# Minibinder for a sigma factor 70 region 4 protein

Target sequence: MAVLDITGAVASNIKILQGELKNEKELIEVLKKRLTKKEFKVFVAMEEGIDESKIADMVKMDEDGVAETYQTVIKKLNQEKLKQELTL

Starting binder: MSKKEFEEKLQKLQEELQKAMKKHQEDMKDFMESQYGSDEQREQAYLAIQRKFMKRYERYMAKLEALLAKA

In silico complex, binder last:
């Protein structure tokens, strides 16, 4: 199984990305700072292609909760404030 | 396992594949509507979308193979 490219995962979920993303280490630090622990776990698992039913078990919520949490992460990634923190 | 159990598990796997395909179509539509600061960044986003779908497909195939081995 390939190691997750977190930079690509973040880029693929932002609608308008004009700046260069920070390096992987710094990018993960910003994500952990601005996302809740569950939000971060859900985002990474979704981007690794793990199905929602298994993610629900991993984070102890139902599938609707997983989907809602993922949508919240995507909304946060598209906020200008967070995008400024994620970019150089 | 019974024929009923096998058929139910197969149906769930088919639904899993259909969900993965729908998500991939949505991801590609969003990607086509997105703007990036460089060709490199756009390619990186594209490859992430493709790898995500391929991982889901590979997991589906592994489950299907395991189910067929029990038939």
């Amino acid at each position: 199984m390939a190691v997750l490219d977190i930079t690509g995962a973040v880029a693929s979920n932002i609608k308008i990305l004009q700046g260069e993303l920070k390096n992987e280490k710094e990018l993960i630090e910003v994500l952990k700072k601005r996302l809740t622990k569950k939000e971060f776990k859900v985002f990474v698992a979704m981007e690794e292609g793990i199905d929602e039913s298994k993610i629900a078990d991993m984070v102890k919520m139902d599938e609707d909760g997983v989907a809602e949490t993922y949508q919240t992460v995507i909304k946060k990634l598209n906020q200008e404030k967070l995008k400024q923190e994620l970019t150089l | 396992m019974s024929k009923k159990e096998f058929e139910e598990k197969l149906q769930k796997l088919q639904e899993e594949l259909q969900k993965a395909m729908k998500k991939h179509q949505e991801d590609m539509k969003d990607f086509m509507e997105s703007q990036y600061g460089s060709d490199e960044q756009r390619e990186q986003a594209y490859l992430a979308i493709q790898r995500k779908f391929m991982k889901r497909y590979e997991r589906y195939m592994a489950k299907l193979e395991a189910l067929l081995a029990k038939a």

The target is an RNA polymerase sigma factor 70 region 4 type 2 domain-containing protein from Arcobacter sp. FWKO B. The binder is a 71-residue pair of helices, whose connecting loop lies along target Lys15 to Leu17. Helix 2 crosses target Gly8, Ala11 and Ser12 and continues to an acidic patch at target Glu47, Glu48 and Asp51.

All structures and effects on binding here are computed, not measured. Each variant is made from, and compared with, the parent sequence, meaning the best design so far.

## The loop and the far end of helix 2

Ser34Leu/Lys55Ile/Arg59Gln replaces binder residues that touch target Lys15, Glu48 and Glu48 to Ile50, respectively. With these changes, predicted binding is far weaker. No reliable pose emerges, so the effect cannot be traced to one change.

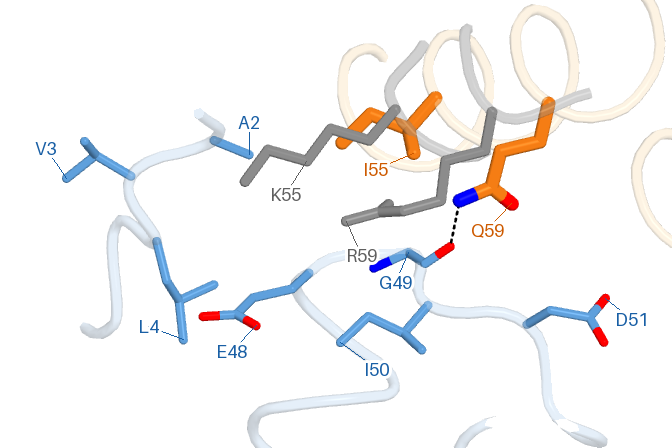
Arg59Gln and Lys55Ile near target Glu48 to Asp51, with old side chains gray, new ones orange and target residues blue. These views use one predicted model apiece and draw its polar contacts as dashes; the text goes by what most predictions agree on, which may be fewer bonds.

Gln35Thr changes a loop residue that hydrogen-bonds, backbone to backbone, with target Lys15 and Leu17 and rests on Ile16. The binder is predicted to hold on more loosely than the parent. Threonine keeps all these contacts, leaving the decline unexplained.

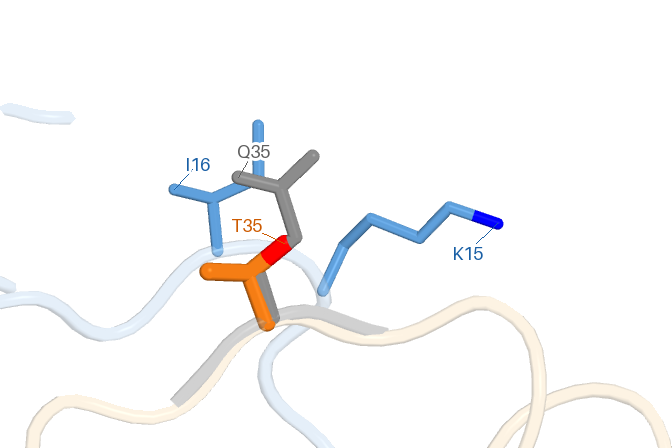
Gln35Thr beside target Lys15 and Ile16.

Gln35Thr/Arg56Gln/Arg59Val adds changes at two arginines that hydrogen-bond to the target backbone, at Met46 and at Glu48 and Gly49. The modelled interface is much worse. Both replacements lose those bonds, a likely cost, and binder Gln44 leaves target Thr7 and Gly8.

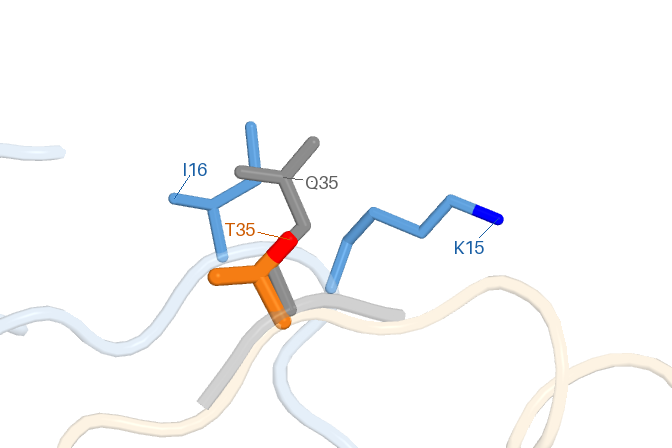
Gln35Thr with target Lys15 and Ile16.

## Around target Lys15 and Ala11

Glu33Trp replaces the helix 1 residue that forms a salt bridge with target Lys15. The binder is expected to bind about as before. Tryptophan finds no lasting contact, suggesting that the bridge contributes little.

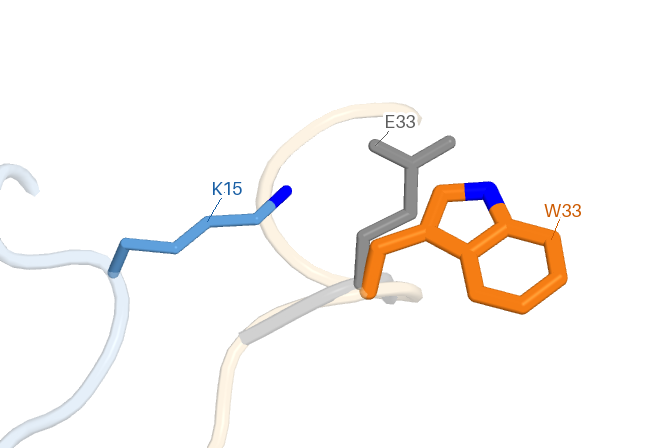
Glu33Trp near target Lys15.

Glu33Gln/Tyr36Phe/Ala45Leu alters that same bridge, a tyrosine bonded to the backbone of target Ala11, and an alanine against target Ala11 and Ser12. The predicted hold is much looser. Phe36 meets target Ala11, Leu17 and Leu21, but the binder shifts and its Gln35 loses the backbone bond to target Lys15. Leu45 may be too bulky for such a close fit.

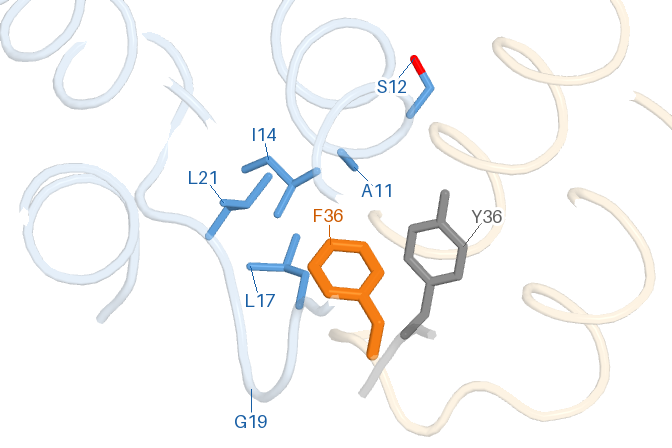
Tyr36Phe among target Ala11, Leu17 and Leu21.

Tyr36Arg/Arg51Glu/Arg56Leu changes residues bonded to target Ala11, Asp5 and Met46, respectively. The computed interface is far poorer, with no dependable pose. Repulsion between the new Glu51 and target Asp5 is one possible cause.

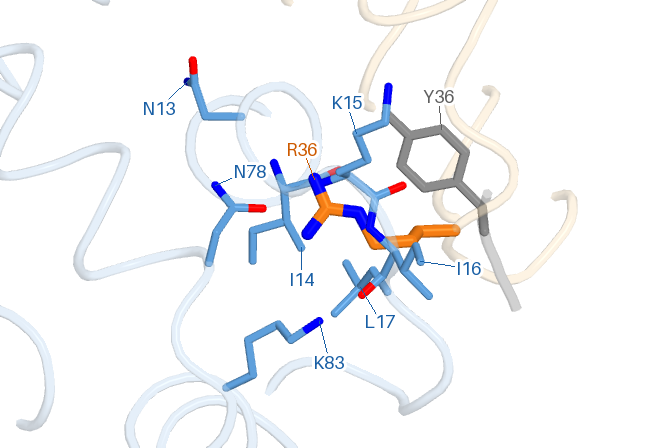
Tyr36Arg laid onto the parent's pose, near target Ile14 to Leu17.

## Helix 2 and its flanks

Ser34Ala/Lys55Arg/Arg59Val revisits the contacts with target Lys15, Glu48 and Glu48 to Ile50. Predicted binding is weaker. Ala34 and Arg55 keep their predecessors' contacts, while Val59 loses touch, making it the likeliest cause. Salt bridges to target Lys15 and Asp51 also disappear.

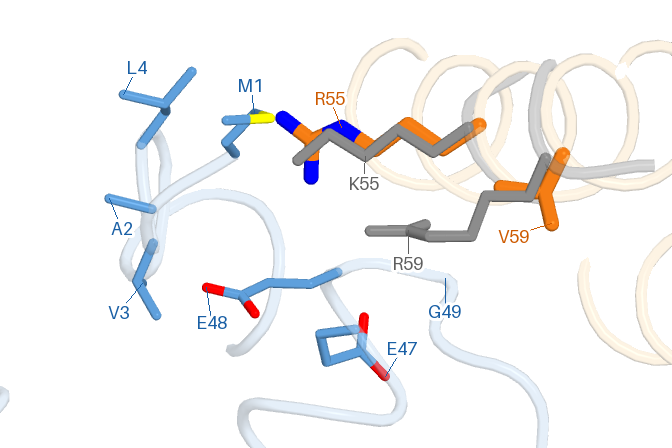
Lys55Arg and Arg59Val near target Glu47 to Gly49.

Lys23Asp/Ala48Tyr/Ile49Ala changes a lysine that grazes target Tyr70 and residues resting on target Gly8 and Ser12. The binder is expected to hold on far more loosely. Tyr48 makes broad contact, including a hydrogen bond to target Glu47, but Asp23 and Ala49 make none, and binder Gln44 and Ala45 lose packing. The large ring may wedge the helices apart.

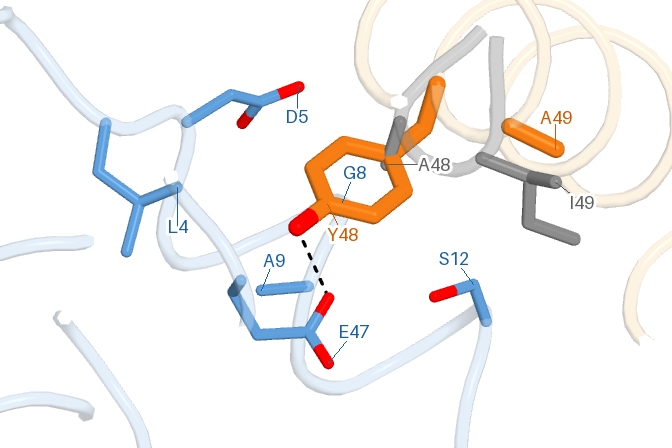
Ala48Tyr and Ile49Ala facing target Gly8, Ser12 and Glu47.

Glu16Lys/Gly37Leu/Ala48Ile replaces a glutamate near target Asp51, a glycine backbone-bonded to target Leu17, and the alanine over target Gly8. The modelled interface is much worse, and no convincing pose is found. Added bulk at either small residue could outweigh any relief of charge repulsion.

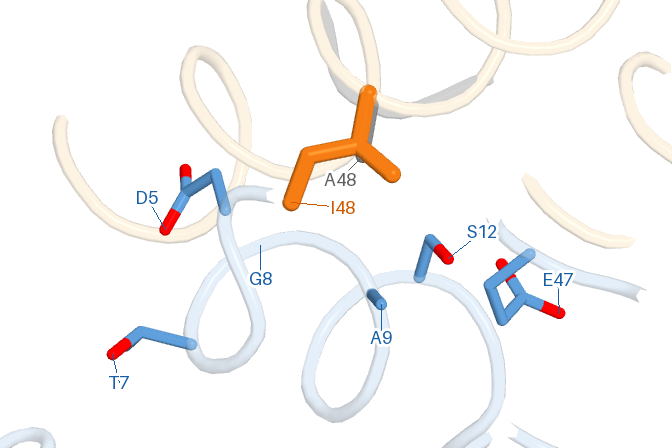
Ala48Ile laid onto the parent's pose, by target Gly8 and Ser12.

Tyr36His/Ala45Glu/Arg59Lys alters contacts with target Ala11, Ser12 and Glu48 to Ile50. Binding is predicted to fall sharply, and the placement is uncertain. Glu45 would press a charge against a close-packed helix face, though its effect is not isolated.

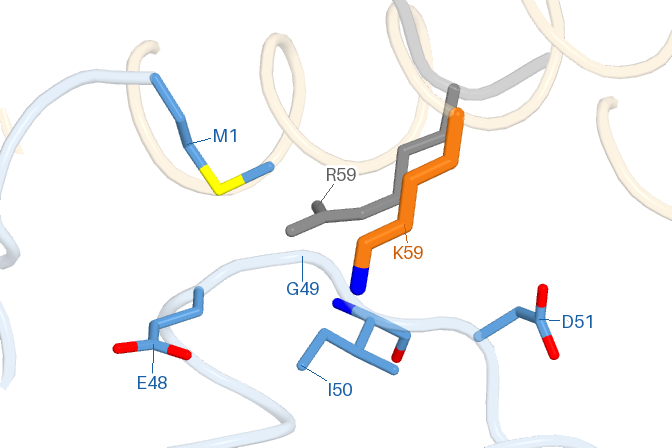
Arg59Lys laid onto the parent's pose, near target Glu48 to Ile50.

## The loop and the acidic patch

Ser34Asn changes only the serine resting on target Lys15. The predicted hold is much looser. Asparagine keeps the contact, while binder Glu33 loses its salt bridge. Since that bridge seemed dispensable, a larger side chain straining the loop is the likelier explanation.

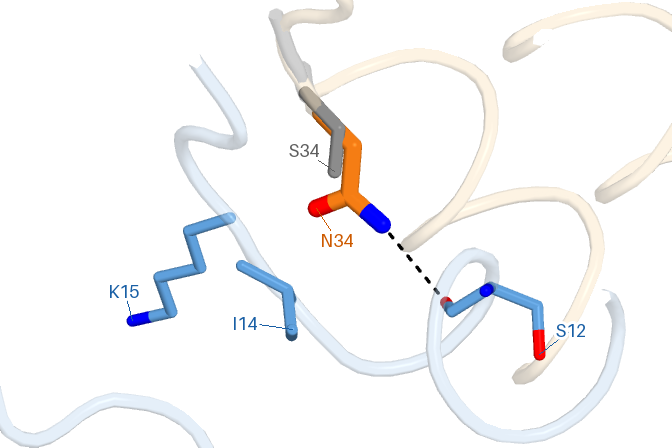
Ser34Asn beside target Ile14 and Lys15.

Asp30Asn/Gln35Thr/Lys55Arg changes a helix 1 residue with no stable contact, the loop residue on target Ile16, and the lysine on target Glu48. The computed interface is better, and this becomes the parent sequence. Arg55 hydrogen-bonds to the backbone of target Glu47 and Glu48. Binder Lys19 pairs with target Asp51 and binder Lys23 meets target Tyr70, while binder Arg51 and Lys63 lose salt bridges. Arginine's extra hydrogen-bond donors plausibly help, but both Arg55 and Thr35 also appeared in poorer variants, so context seems to matter.

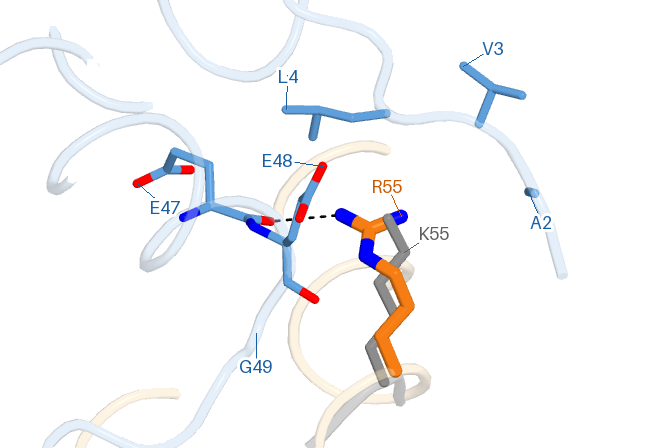
Lys55Arg beside target Glu47 and Glu48.

Gln18Ala/Tyr36Phe/Tyr57Met changes two residues without stable target contacts and the tyrosine, which now only brushes target Ala11, Ser12 and Leu17. Predicted binding is weaker. Phe36 also makes only light contact, and helix 1 loses its contacts with target Asp51 and Tyr70. The other two changes may disturb how the binder's helices sit.

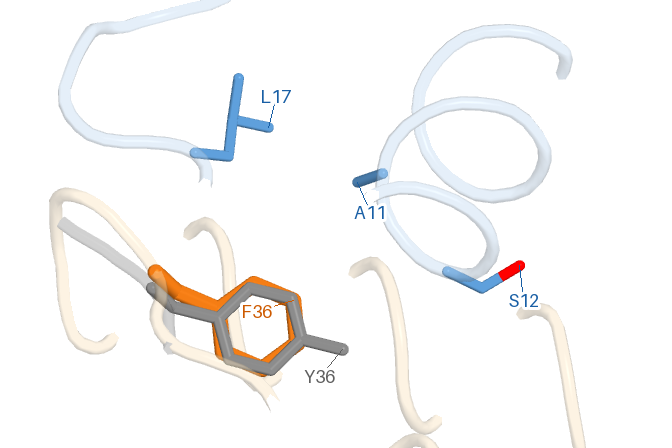
Tyr36Phe near target Ala11, Ser12 and Leu17.

Ser34Ala/Tyr36Phe/Arg51Asn changes the serine on target Lys15, that same tyrosine, and an arginine now just grazing target Asp5. The binder is predicted to hold on more tightly, and all three changes are carried forward. Ala34 stays on target Lys15, while binder Arg55 gains a salt bridge to target Glu48 and a bond to the backbone of target Ala2. The shorter Asn51 may give Arg55 room, though no change is isolated.

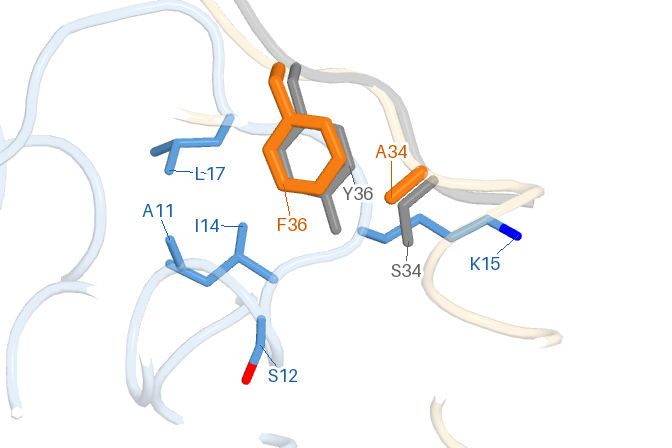
Ser34Ala and Tyr36Phe near target Ala11, Lys15 and Leu17.

Arg56Ser replaces an arginine that now lies on target Gly49 and pairs with target Glu52. The modelled interface improves, giving a new parent sequence. Serine hydrogen-bonds to the backbone of target Gly49, while binder Arg59 gives up its bond there. A short polar side chain appears to suit this close approach.

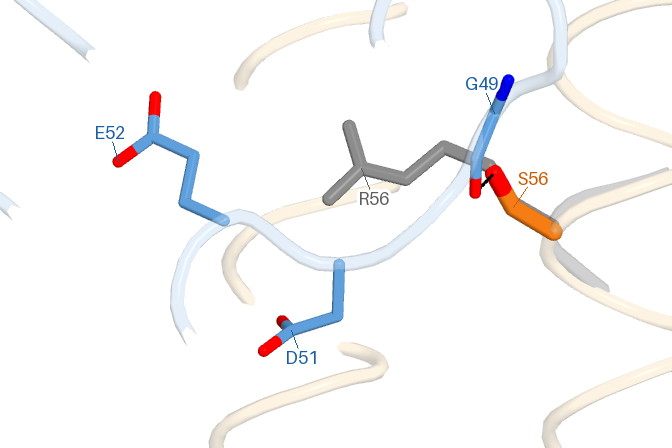
Arg56Ser near target Gly49, Asp51 and Glu52.

## Across the interface

Glu33Pro replaces a glutamate now in only slight contact with target Lys15. Binding is expected to stay about the same, and the parent is kept. Proline has no lasting contact; binder Phe36 settles on target Ala11 and binder Thr35 leaves target Ile16. Position 33 again looks tolerant.

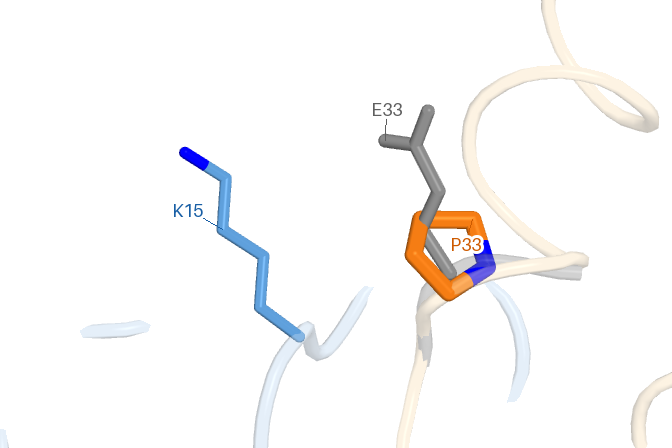
Glu33Pro near target Lys15.

Glu16Arg/Ile49Leu/Arg55Ala changes the residues on target Asp51 and Ser12, plus the arginine spanning target Met1, Ala2, Leu4, Glu47 and Glu48. The predicted hold is far looser. Arg16 pairs with target Asp51, but binder Lys19 loses that partner, Leu49 loses contact, and Ala55 hardly reaches the target. Losing Arg55's network is probably the largest cost.

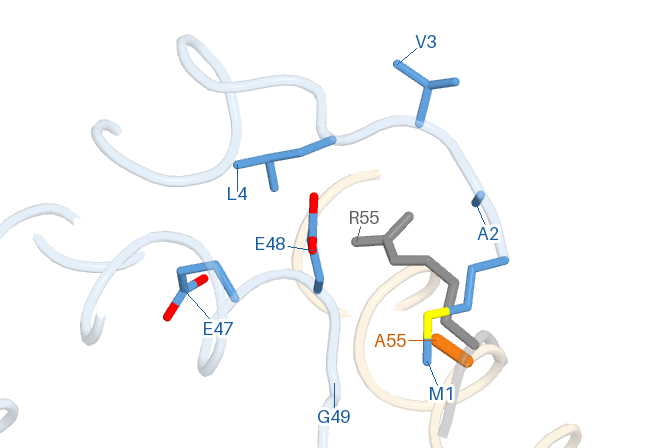
Arg55Ala near target Met1, Ala2, Glu47 and Glu48.

Gln44Lys/Ala45Leu/Lys52Asp replaces a glutamine touching target Asp5, Thr7 and Gly8, the alanine on target Ala11 and Ser12, and the lysine paired with target Glu47. The computed interface is much worse, with no trustworthy pose. Both crowding by Leu45 and repulsion between Asp52 and target Glu47 are plausible.

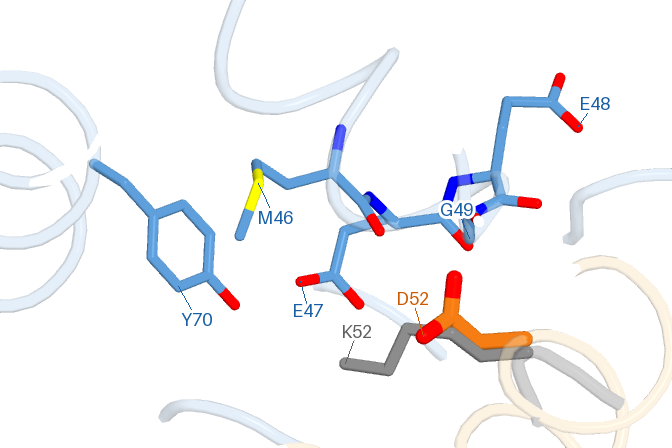
Lys52Asp laid onto the parent's pose, near target Glu47.

Ala34Val enlarges the residue on target Lys15. Predicted binding is far weaker. Valine keeps that contact, but binder Thr35 leaves target Ile16 and binder Gln44 leaves target Asp5 and Thr7. As with asparagine, extra bulk seems to unsettle the loop.

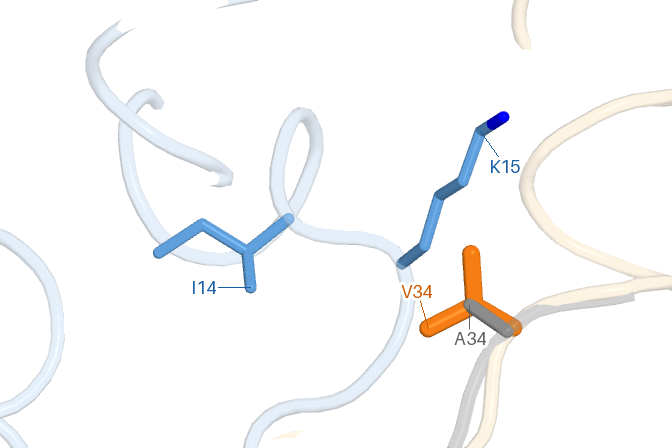
Ala34Val beside target Ile14 and Lys15.

## What the target wants

The best design carries Asp30Asn/Ser34Ala/Gln35Thr/Tyr36Phe/Arg51Asn/Lys55Arg/Arg56Ser. Its modelled interface is confident, and its predicted binding is far better than the starting binder's.

Final binder: MSKKEFEEKLQKLQEELQKAMKKHQEDMKNFMEATFGSDEQREQAYLAIQNKFMRSYERYMAKLEALLAKA

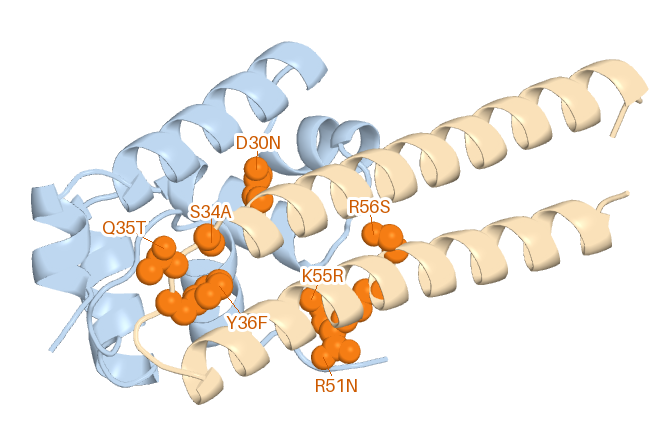
The final complex, with the target pale blue, the binder pale orange, and side chains that differ from the start as orange spheres.

In the binder's loop, the predictions favor backbone pairing from positions 35 and 37 to target Lys15 and Leu17, with a very small residue, alanine or serine, at 34. Position 33 is permissive. Against target Gly8, Ala11 and Ser12, they favor keeping binder Ala45 and Ala48 small, flanked by Gln44 and Ile49, though these were only changed in combinations.

At the acidic patch, the predictions favor binder Lys52 for target Glu47, Lys19 for target Asp51, and arginines at 55 and 59 that can bond to the target backbone. Between those arginines, a short serine at 56 suits target Gly49.

They argue against bulk at binder positions 34, 45 and 48, negative charge facing target Glu47, and giving up Arg55 or Arg59. Even a new salt bridge or broader packing can accompany a worse prediction when neighboring contacts are lost.